Student: The target is a ferric uptake regulator family protein from Streptomyces.

Its sequence is: MITPPRWGCAEWRRENLLAAISEQGGEWTVGRVKQIYRRWLRRHIYRHTIRLDLARLHRDGHLDRHGDGTPRRFYTLRQEGATS

The starting minibinder is: SKALLNAVDNASDDYVNSVMEQVMGGAEEEDGEDGDAAERAALASTSPEMLEMFLRMQRLFDEMRDALQ

Predicted complex (target, then binder):
């Protein structure tokens, strides 16, 4: 079990989020992420922070972004080919 | 670079948490929506200037991230 440092919380949070997305699959919205963060962190995490976490995972190439131009933005795990 | 991007993200996190704690005090209704309507409403209810500054800071952080990619 790893105890996250206070200042490194964002990086640890995103690593665990990516692991959960990879394990569960499906469509990930800010609301869905908020539900699991509330369980993990036992504190309130604001929606803007969650949006930035998802955006960083997308920018890093882990997620695909969907729903542009609609009120329902969501992410899915990027399905890379077998090339490395 | 990744270290610089992490620093920007951490600063952005601290800013967001500081502002939202001030205007919401940690209390937020569950709305099930994927947007930030409750947070924007809380900012606007506090003052239009606070909402404007929050949105401007978001653009600044986004510009910094884009420059570091």
């Amino acid at each position: 079990m790893i105890t996250p440092p206070r200042w490194g919380c964002a990086e640890w949070r995103r690593e665990n989020l990516l692991a959960a997305i990879s394990e569960q699959g499906g469509e990930w919205t800010v609301g869905r992420v908020k539900q699991i963060y509330r369980r993990w962190l036992r504190r309130h995490i604001y929606r803007h922070t969650i949006r930035l976490d998802l955006a960083r995972l997308h920018r890093d190439g882990h997620l695909d972004r969907h729903g542009d131009g609609t009120p329902r933005r969501f992410y899915t795990l990027r399905q890379e080919g077998a090339t490395s | 670079s990744k270290a610089l991007l992490n620093a920007v993200d951490n600063a952005s996190d601290d800013y967001v948490n500081s502002v939202m704690e001030q205007v919401m005090g940690g209390a937020e209704e569950e709305d099930g929506e994927d947007g930030d309507a409750a947070e924007r409403a809380a900012l606007a209810s506090t003052s239009p200037e606070m909402l404007e500054m929050f949105l401007r800071m978001q653009r600044l952080f986004d510009e910094m991230r884009d420059a570091l990619q």

Tutor: Every structure and binding effect we discuss is a computational prediction, not a measurement.

Student: The first candidate carries N10->T, E21->R and E28->D. Binder N10 grazes target A10, while E21 and E28 hydrogen-bond to target Y46 and H44. By your best estimate, does this strengthen, weaken or preserve binding?

Tutor: Weakens, by this estimate, so the starting design remains the parent, our best so far. No reliable pose emerges to show which substitution matters.

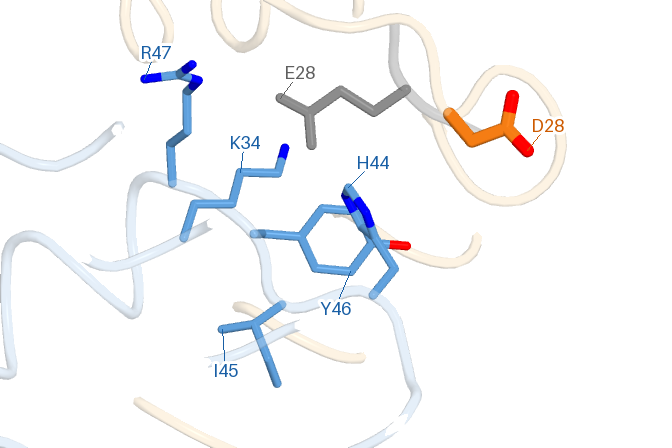
E28->D is overlaid on the parent's pose near target H44, Y46 and R47, with the old side chain gray, the new orange and target residues blue. Throughout, dashed lines are the polar contacts of just the one model drawn; the text follows the consensus of the predictions, so the two can differ.

Student: Binder N10 grazes target A10, E33's backbone bonds to target R47, and R65 sits near the similarly charged target R59. Is the N10->I, E33->K, R65->K candidate stronger or weaker than the parent?

Tutor: Weaker, as predicted, with no dependable pose. Replacing an acid with lysine may suit this arginine-rich surface poorly, but that change isn't isolated.

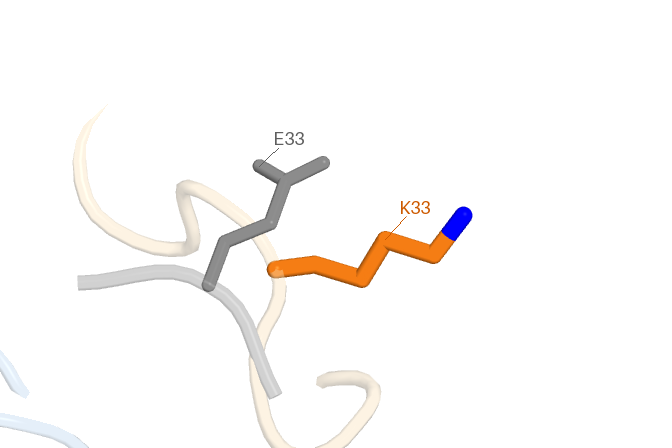
E33->K is shown with no target residue close enough to draw.

Student: Binder S12, in the first helix, only brushes target L52. Does S12->Q bring stronger binding?

Tutor: Yes, stronger binding is predicted, and this becomes the parent. Q12 rests against target L52, probably because its longer side chain spans a gap that serine cannot.

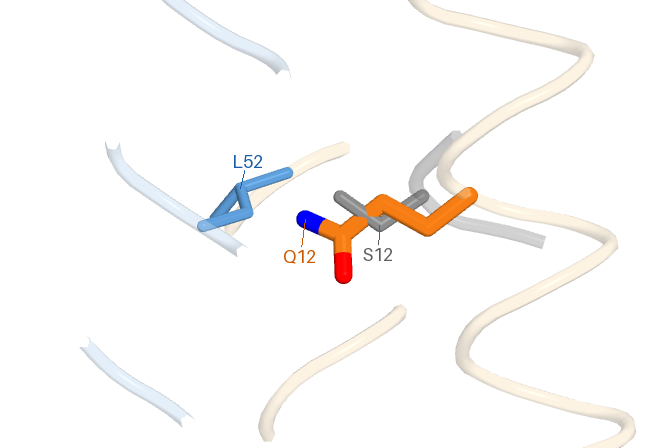
S12->Q is shown beside target L52.

Student: Binder T46, in the second helix, makes no lasting target contact. Is T46->A an upgrade?

Tutor: No, it's a predicted sideways move, and T46 stays. Alanine makes no lasting contact either, which likely explains the indifference.

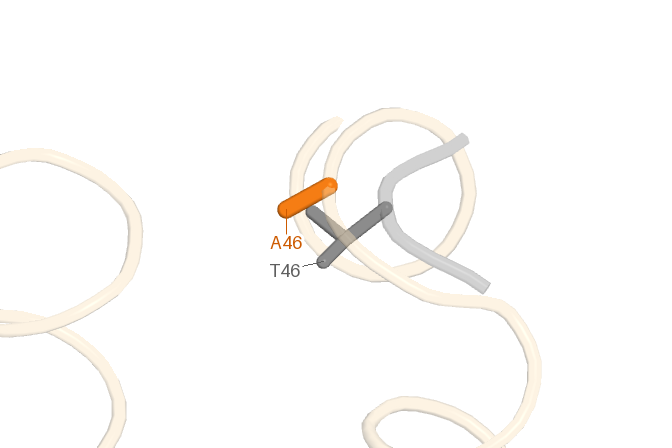
T46->A is shown with no target residue within drawing range.

Student: Binder D9 forms salt bridges with target R14 and R56, and loop residue A27 skims target H44. What is your estimate for D9->E with A27->G?

Tutor: Binding weakens, by this estimate, and the placement is uncertain. Glutamate's extra length may misalign the bridges, or glycine may loosen the loop.

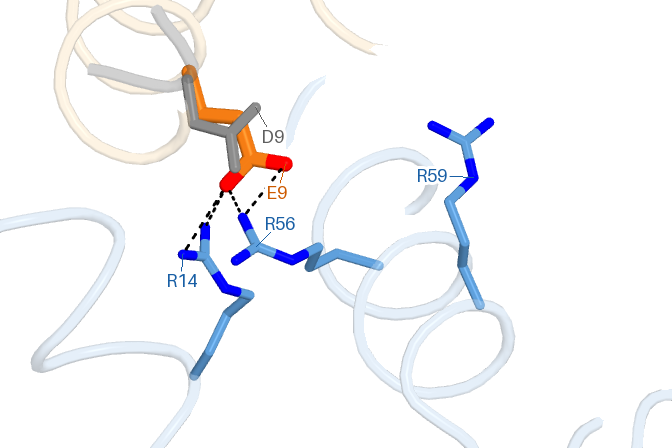
D9->E is shown with target R14, R56 and R59.

Student: Binder V16 and M20 lie against target H48 and Y46, respectively. Does V16->I with M20->V make a stronger binder or a weaker one?

Tutor: A weaker one is predicted, without a trustworthy pose. Both substitutions stay hydrophobic, suggesting that shape matters along this helix face.

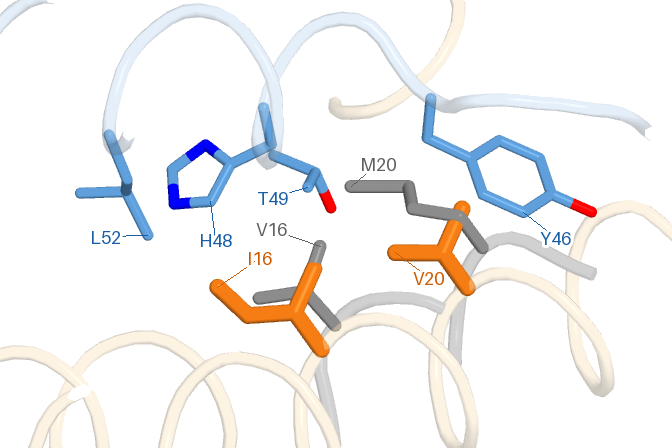
V16->I and M20->V are shown with target Y46, H48, T49 and L52.

Student: Binder K2 grazes target R56, and N6 contacts target E11, R14 and R56. Binder E39 bonds to the backbone of target R47 and H48 and pairs with R51. Do K2->Q, N6->Y and E39->Q strengthen binding?

Tutor: No, predicted binding weakens greatly, and no pose is convincing. Tyrosine may crowd a polar site, and glutamine cannot form a salt bridge, but their effects aren't separated.

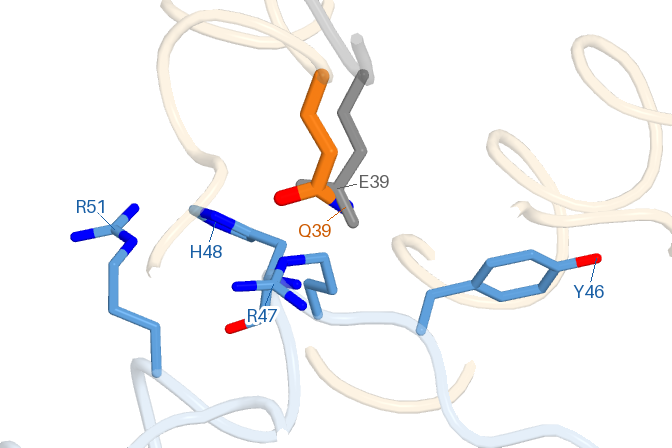
E39->Q is shown with target R47, H48 and R51.

Student: Binder N17 lightly touches target Y46 and T49, while L55, in the third helix, has no stable target contact. Is N17->R with L55->E an upgrade?

Tutor: Yes, a predicted upgrade, and both enter the parent. R17 lies against target R43 despite their like charges, E55 has no stable partner, and binder N6 loses its bond to target R56. These contacts don't explain the gain.

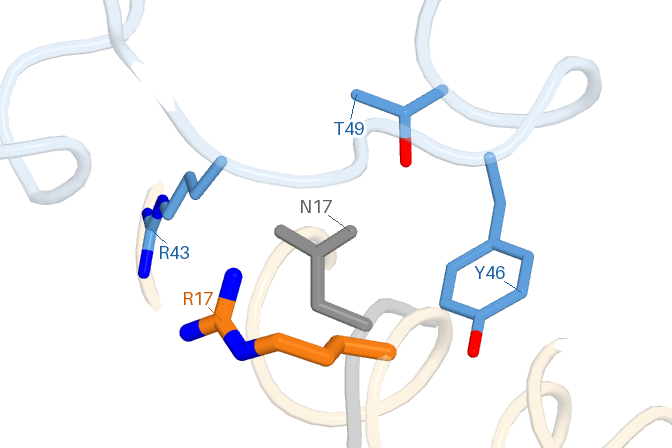
N17->R is shown with target R43, Y46 and T49.

Student: Binder E39, in the second helix, hydrogen-bonds to the backbone of target R47 and H48. Would E39->H strengthen, weaken or preserve binding?

Tutor: Weaken it, by this estimate. H39 leans on target H48 without those bonds. An acid probably suits these backbone groups and the nearby arginines better.

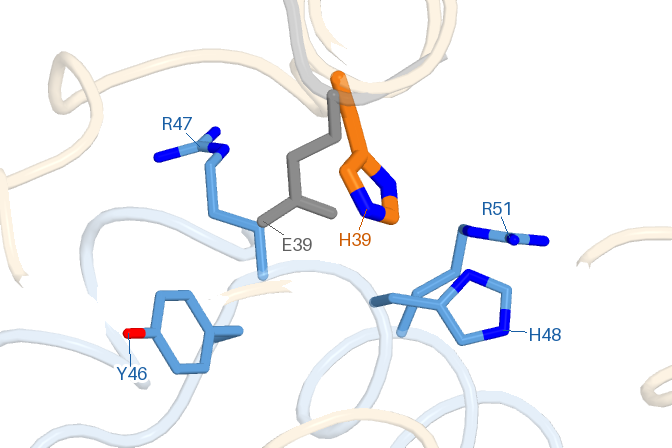
E39->H is shown with target R47, H48 and R51.

Student: Binder E21 rests on target Y46, and E33 now forms a salt bridge with target R72. Is E21->S with E33->Y stronger or weaker?

Tutor: Weaker, in the prediction. S21 bonds to target Y46 through its backbone, and Y33 lies against target T29 and R72. Those contacts may not repay the lost packing and charge pairing.

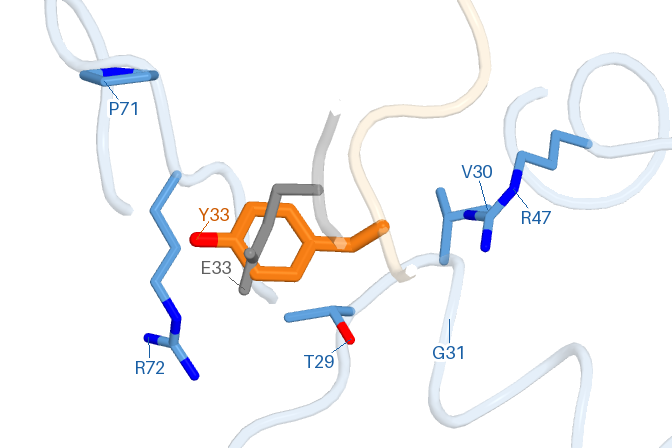
E33->Y is shown with target T29, P71 and R72.

Student: Binder N10 now hydrogen-bonds to the backbone of target G8 and A10. Does N10->H bring stronger binding?

Tutor: No, computed binding weakens. H10 holds no steady contact, suggesting that asparagine's small amide fits this stretch of backbone better than a ring.

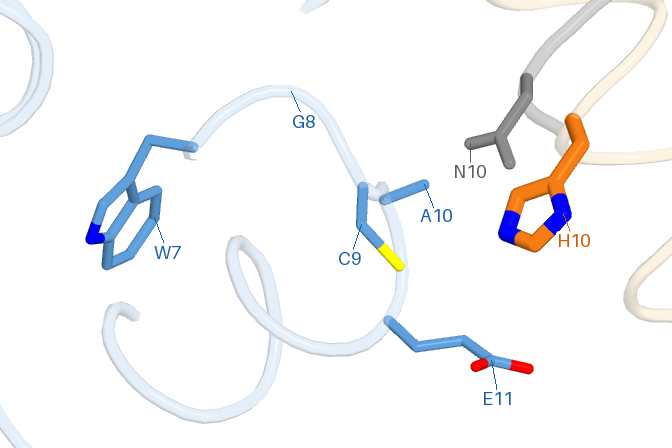
N10->H is shown with target G8, C9 and A10.

Student: In the binder's loop, G32 brushes target R47 and D36 forms a salt bridge with target R51. Is G32->Q with D36->W an upgrade?

Tutor: No, it's a large predicted downgrade, with no credible pose. Lost charge, added bulk or reduced loop flexibility could each contribute.

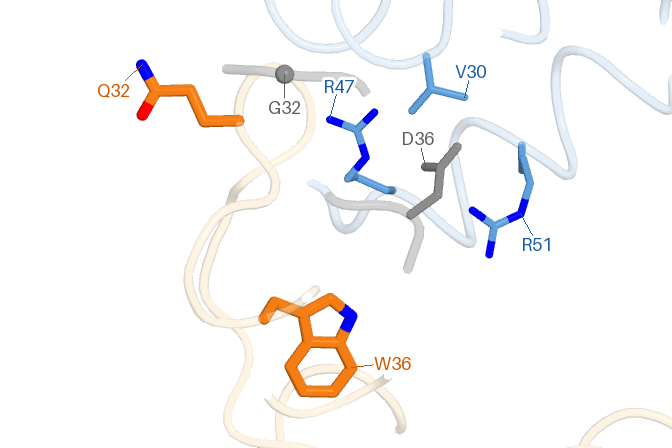
D36->W and G32->Q are overlaid on the parent's pose near target V30, R47 and R51.

Student: Binder K2 and E33 form salt bridges with target E11 and R72, and M24 rests on target Y46. What is your estimate for K2->R, M24->L and E33->L?

Tutor: Binding strengthens greatly, by this estimate, and all three enter the parent. R2 only grazes target E11, L24 still meets target Y46, and L33 touches target P71 while its backbone bonds to R47. Binder E28 gains a bond to target R47's backbone and E30 pairs with target R38, although E39 loses its bonds to the target backbone. A better-seated loop may be responsible, but no single substitution can take the credit.

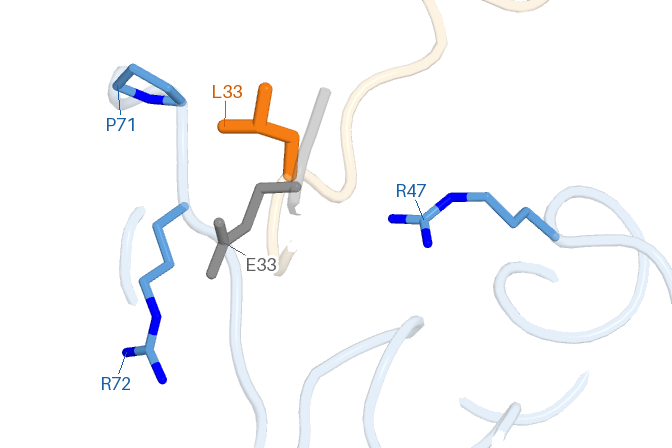
E33->L is shown with target R47, P71 and R72.

Student: Binder R2 grazes target E11, R17 neighbours target R43, and L24 meets target Y46. Do the reversions R2->K, R17->N and L24->M give a stronger or weaker binder?

Tutor: A far weaker one is predicted. K2 brushes target R56, N17 bonds to target T49, and M24 meets target Y46, while binder E28 loses contacts with target Y46 and R47. L33 apparently cannot sustain the gain alone.

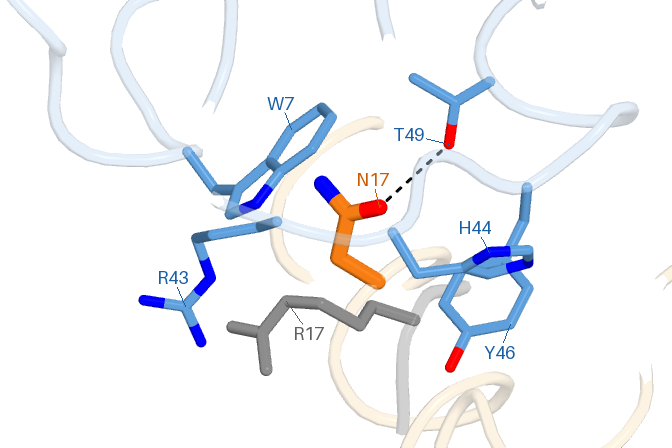
R17->N is shown with target R43, Y46 and T49.

Student: Binder D13 forms a salt bridge with target R13, V16 touches target H48, and R17 neighbours target R43. Do D13->S, V16->T and R17->N strengthen binding?

Tutor: No, modelled binding weakens. S13 hydrogen-bonds to target R13, T16 meets target H48 and L52, and N17 bonds to target H44, Y46 and T49. However, the pose shifts and binder D9 loses its bridge to target R14. The lost salt bridges may outweigh the new bonds.

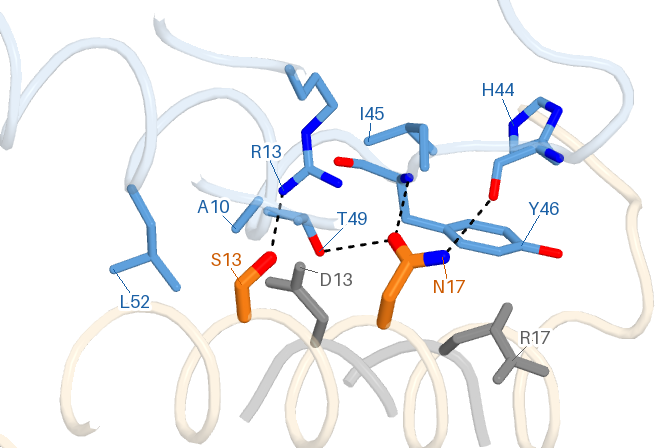
R17->N and D13->S are shown with target R13, H44, Y46 and T49.

Student: Binder R17 sits by target R43, while E28 pairs with target K34, lies against Y46 and R47, and bonds to R47's backbone. Is R17->N with E28->P an upgrade?

Tutor: No, a steep downgrade is predicted. N17 only skims the target, P28 has no steady contact, and binder G26 loses its backbone bond to target Y46. Proline removes the charge and may distort the loop, though R17->N could share the blame.

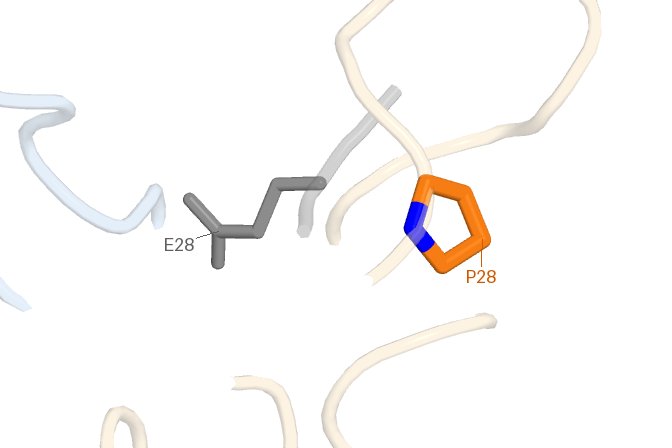
E28->P is shown with the parent overlaid on the new pose and no target residue near enough to draw.

Student: Binder N10 bonds to target A10, E28 engages target K34, Y46 and R47, and E30 contacts target Q35 and R38. How do you estimate N10->Y, E28->R and E30->R affect binding?

Tutor: They weaken it, by this estimate. The pose shifts, Y10 just reaches target R6, and neither new arginine keeps a contact. Repulsion from target K34 and R38 plausibly contributes.

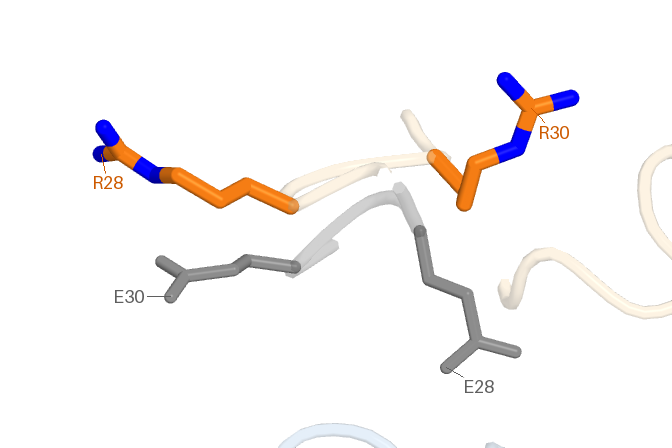
E28->R and E30->R are shown with the parent overlaid on the new pose and no target residue within drawing range.

Student: Binder V16 touches target H48, E21 bonds to and rests on target Y46, and R65 lies near target R56. Is the V16->I, E21->G, R65->Y candidate stronger or weaker?

Tutor: Far weaker, by prediction, with no reliable placement. Glycine removes a contacting side chain and may destabilize the helix, while isoleucine may fit poorly. The causes remain entangled.

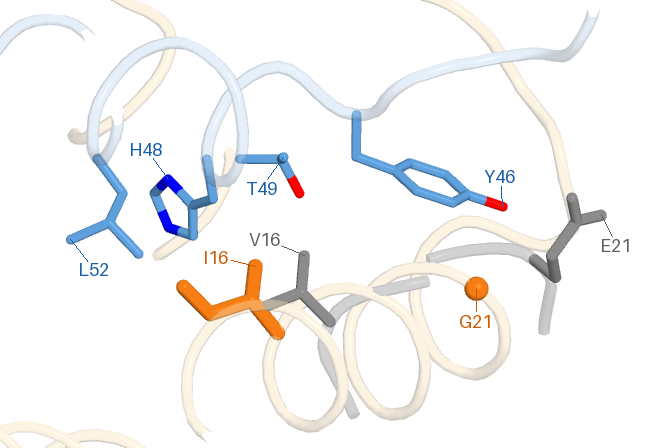
V16->I and E21->G are shown with target Y46, H48 and L52.

Student: Binder D13 pairs with target R13. Does D13->S alone bring stronger binding?

Tutor: No, predicted binding weakens sharply. S13 scarcely reaches target R13 and T49, and the distant binder E28 loses contacts with target K34, Y46 and R47. The salt bridge probably helps position the whole binder. This substitution costs less alongside V16->T and R17->N, perhaps because their new contacts partly compensate.

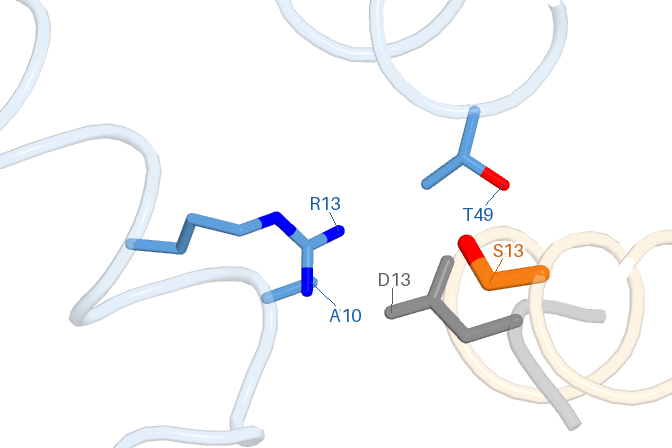
D13->S is shown with target A10, R13 and T49.

Student: Which design comes out best?

Tutor: The one carrying K2->R, S12->Q, N17->R, M24->L, E33->L and L55->E. It is predicted to bind far better than the start, with a confidently modelled interface.

Its sequence is: SRALLNAVDNAQDDYVRSVMEQVLGGAEEEDGLDGDAAERAALASTSPEMLEMFERMQRLFDEMRDALQ

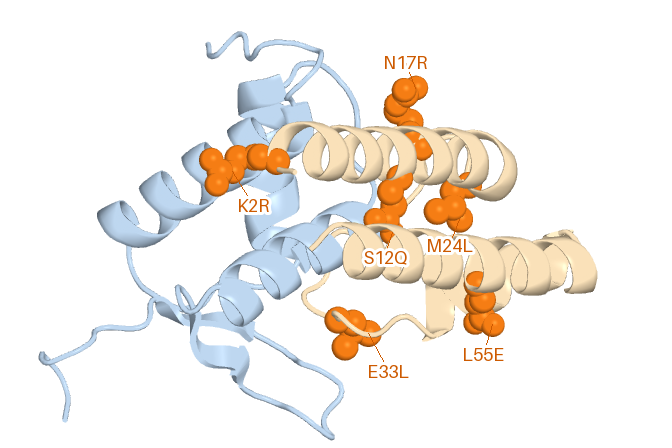
The final complex is shown with the target pale blue, the binder pale orange and side chains that differ from the start as orange spheres.

Student: What does this target want from a binder?

Tutor: The predictions favor well-placed acids facing its positive charges. Binder D13, opposite target R13, and E39, beside target H48 and R51, have support from single substitutions. Combined changes also point to keeping D9 for target R14 and R56, E28 for target K34, and E30 for target R38.

They favor amides on the first helix too, with N10 bonding to the target backbone and Q12 reaching target L52. Target Y46 and H48 are the main packing sites, with binder M20, E21 and L24 around the tyrosine, and V16, F54 and Q58 around the histidine. The binder's loop offers backbone bonds to target R47 and sets L33 against target P71. Binder R17 seems worth keeping, though it is never changed alone and its contacts don't explain why.

The predictions discourage removing or reversing the key acids and putting rings at binder position 10. Less certainly, they disfavor proline at 28, tryptophan at 36, and even conservative swaps at 9, 16 and 20.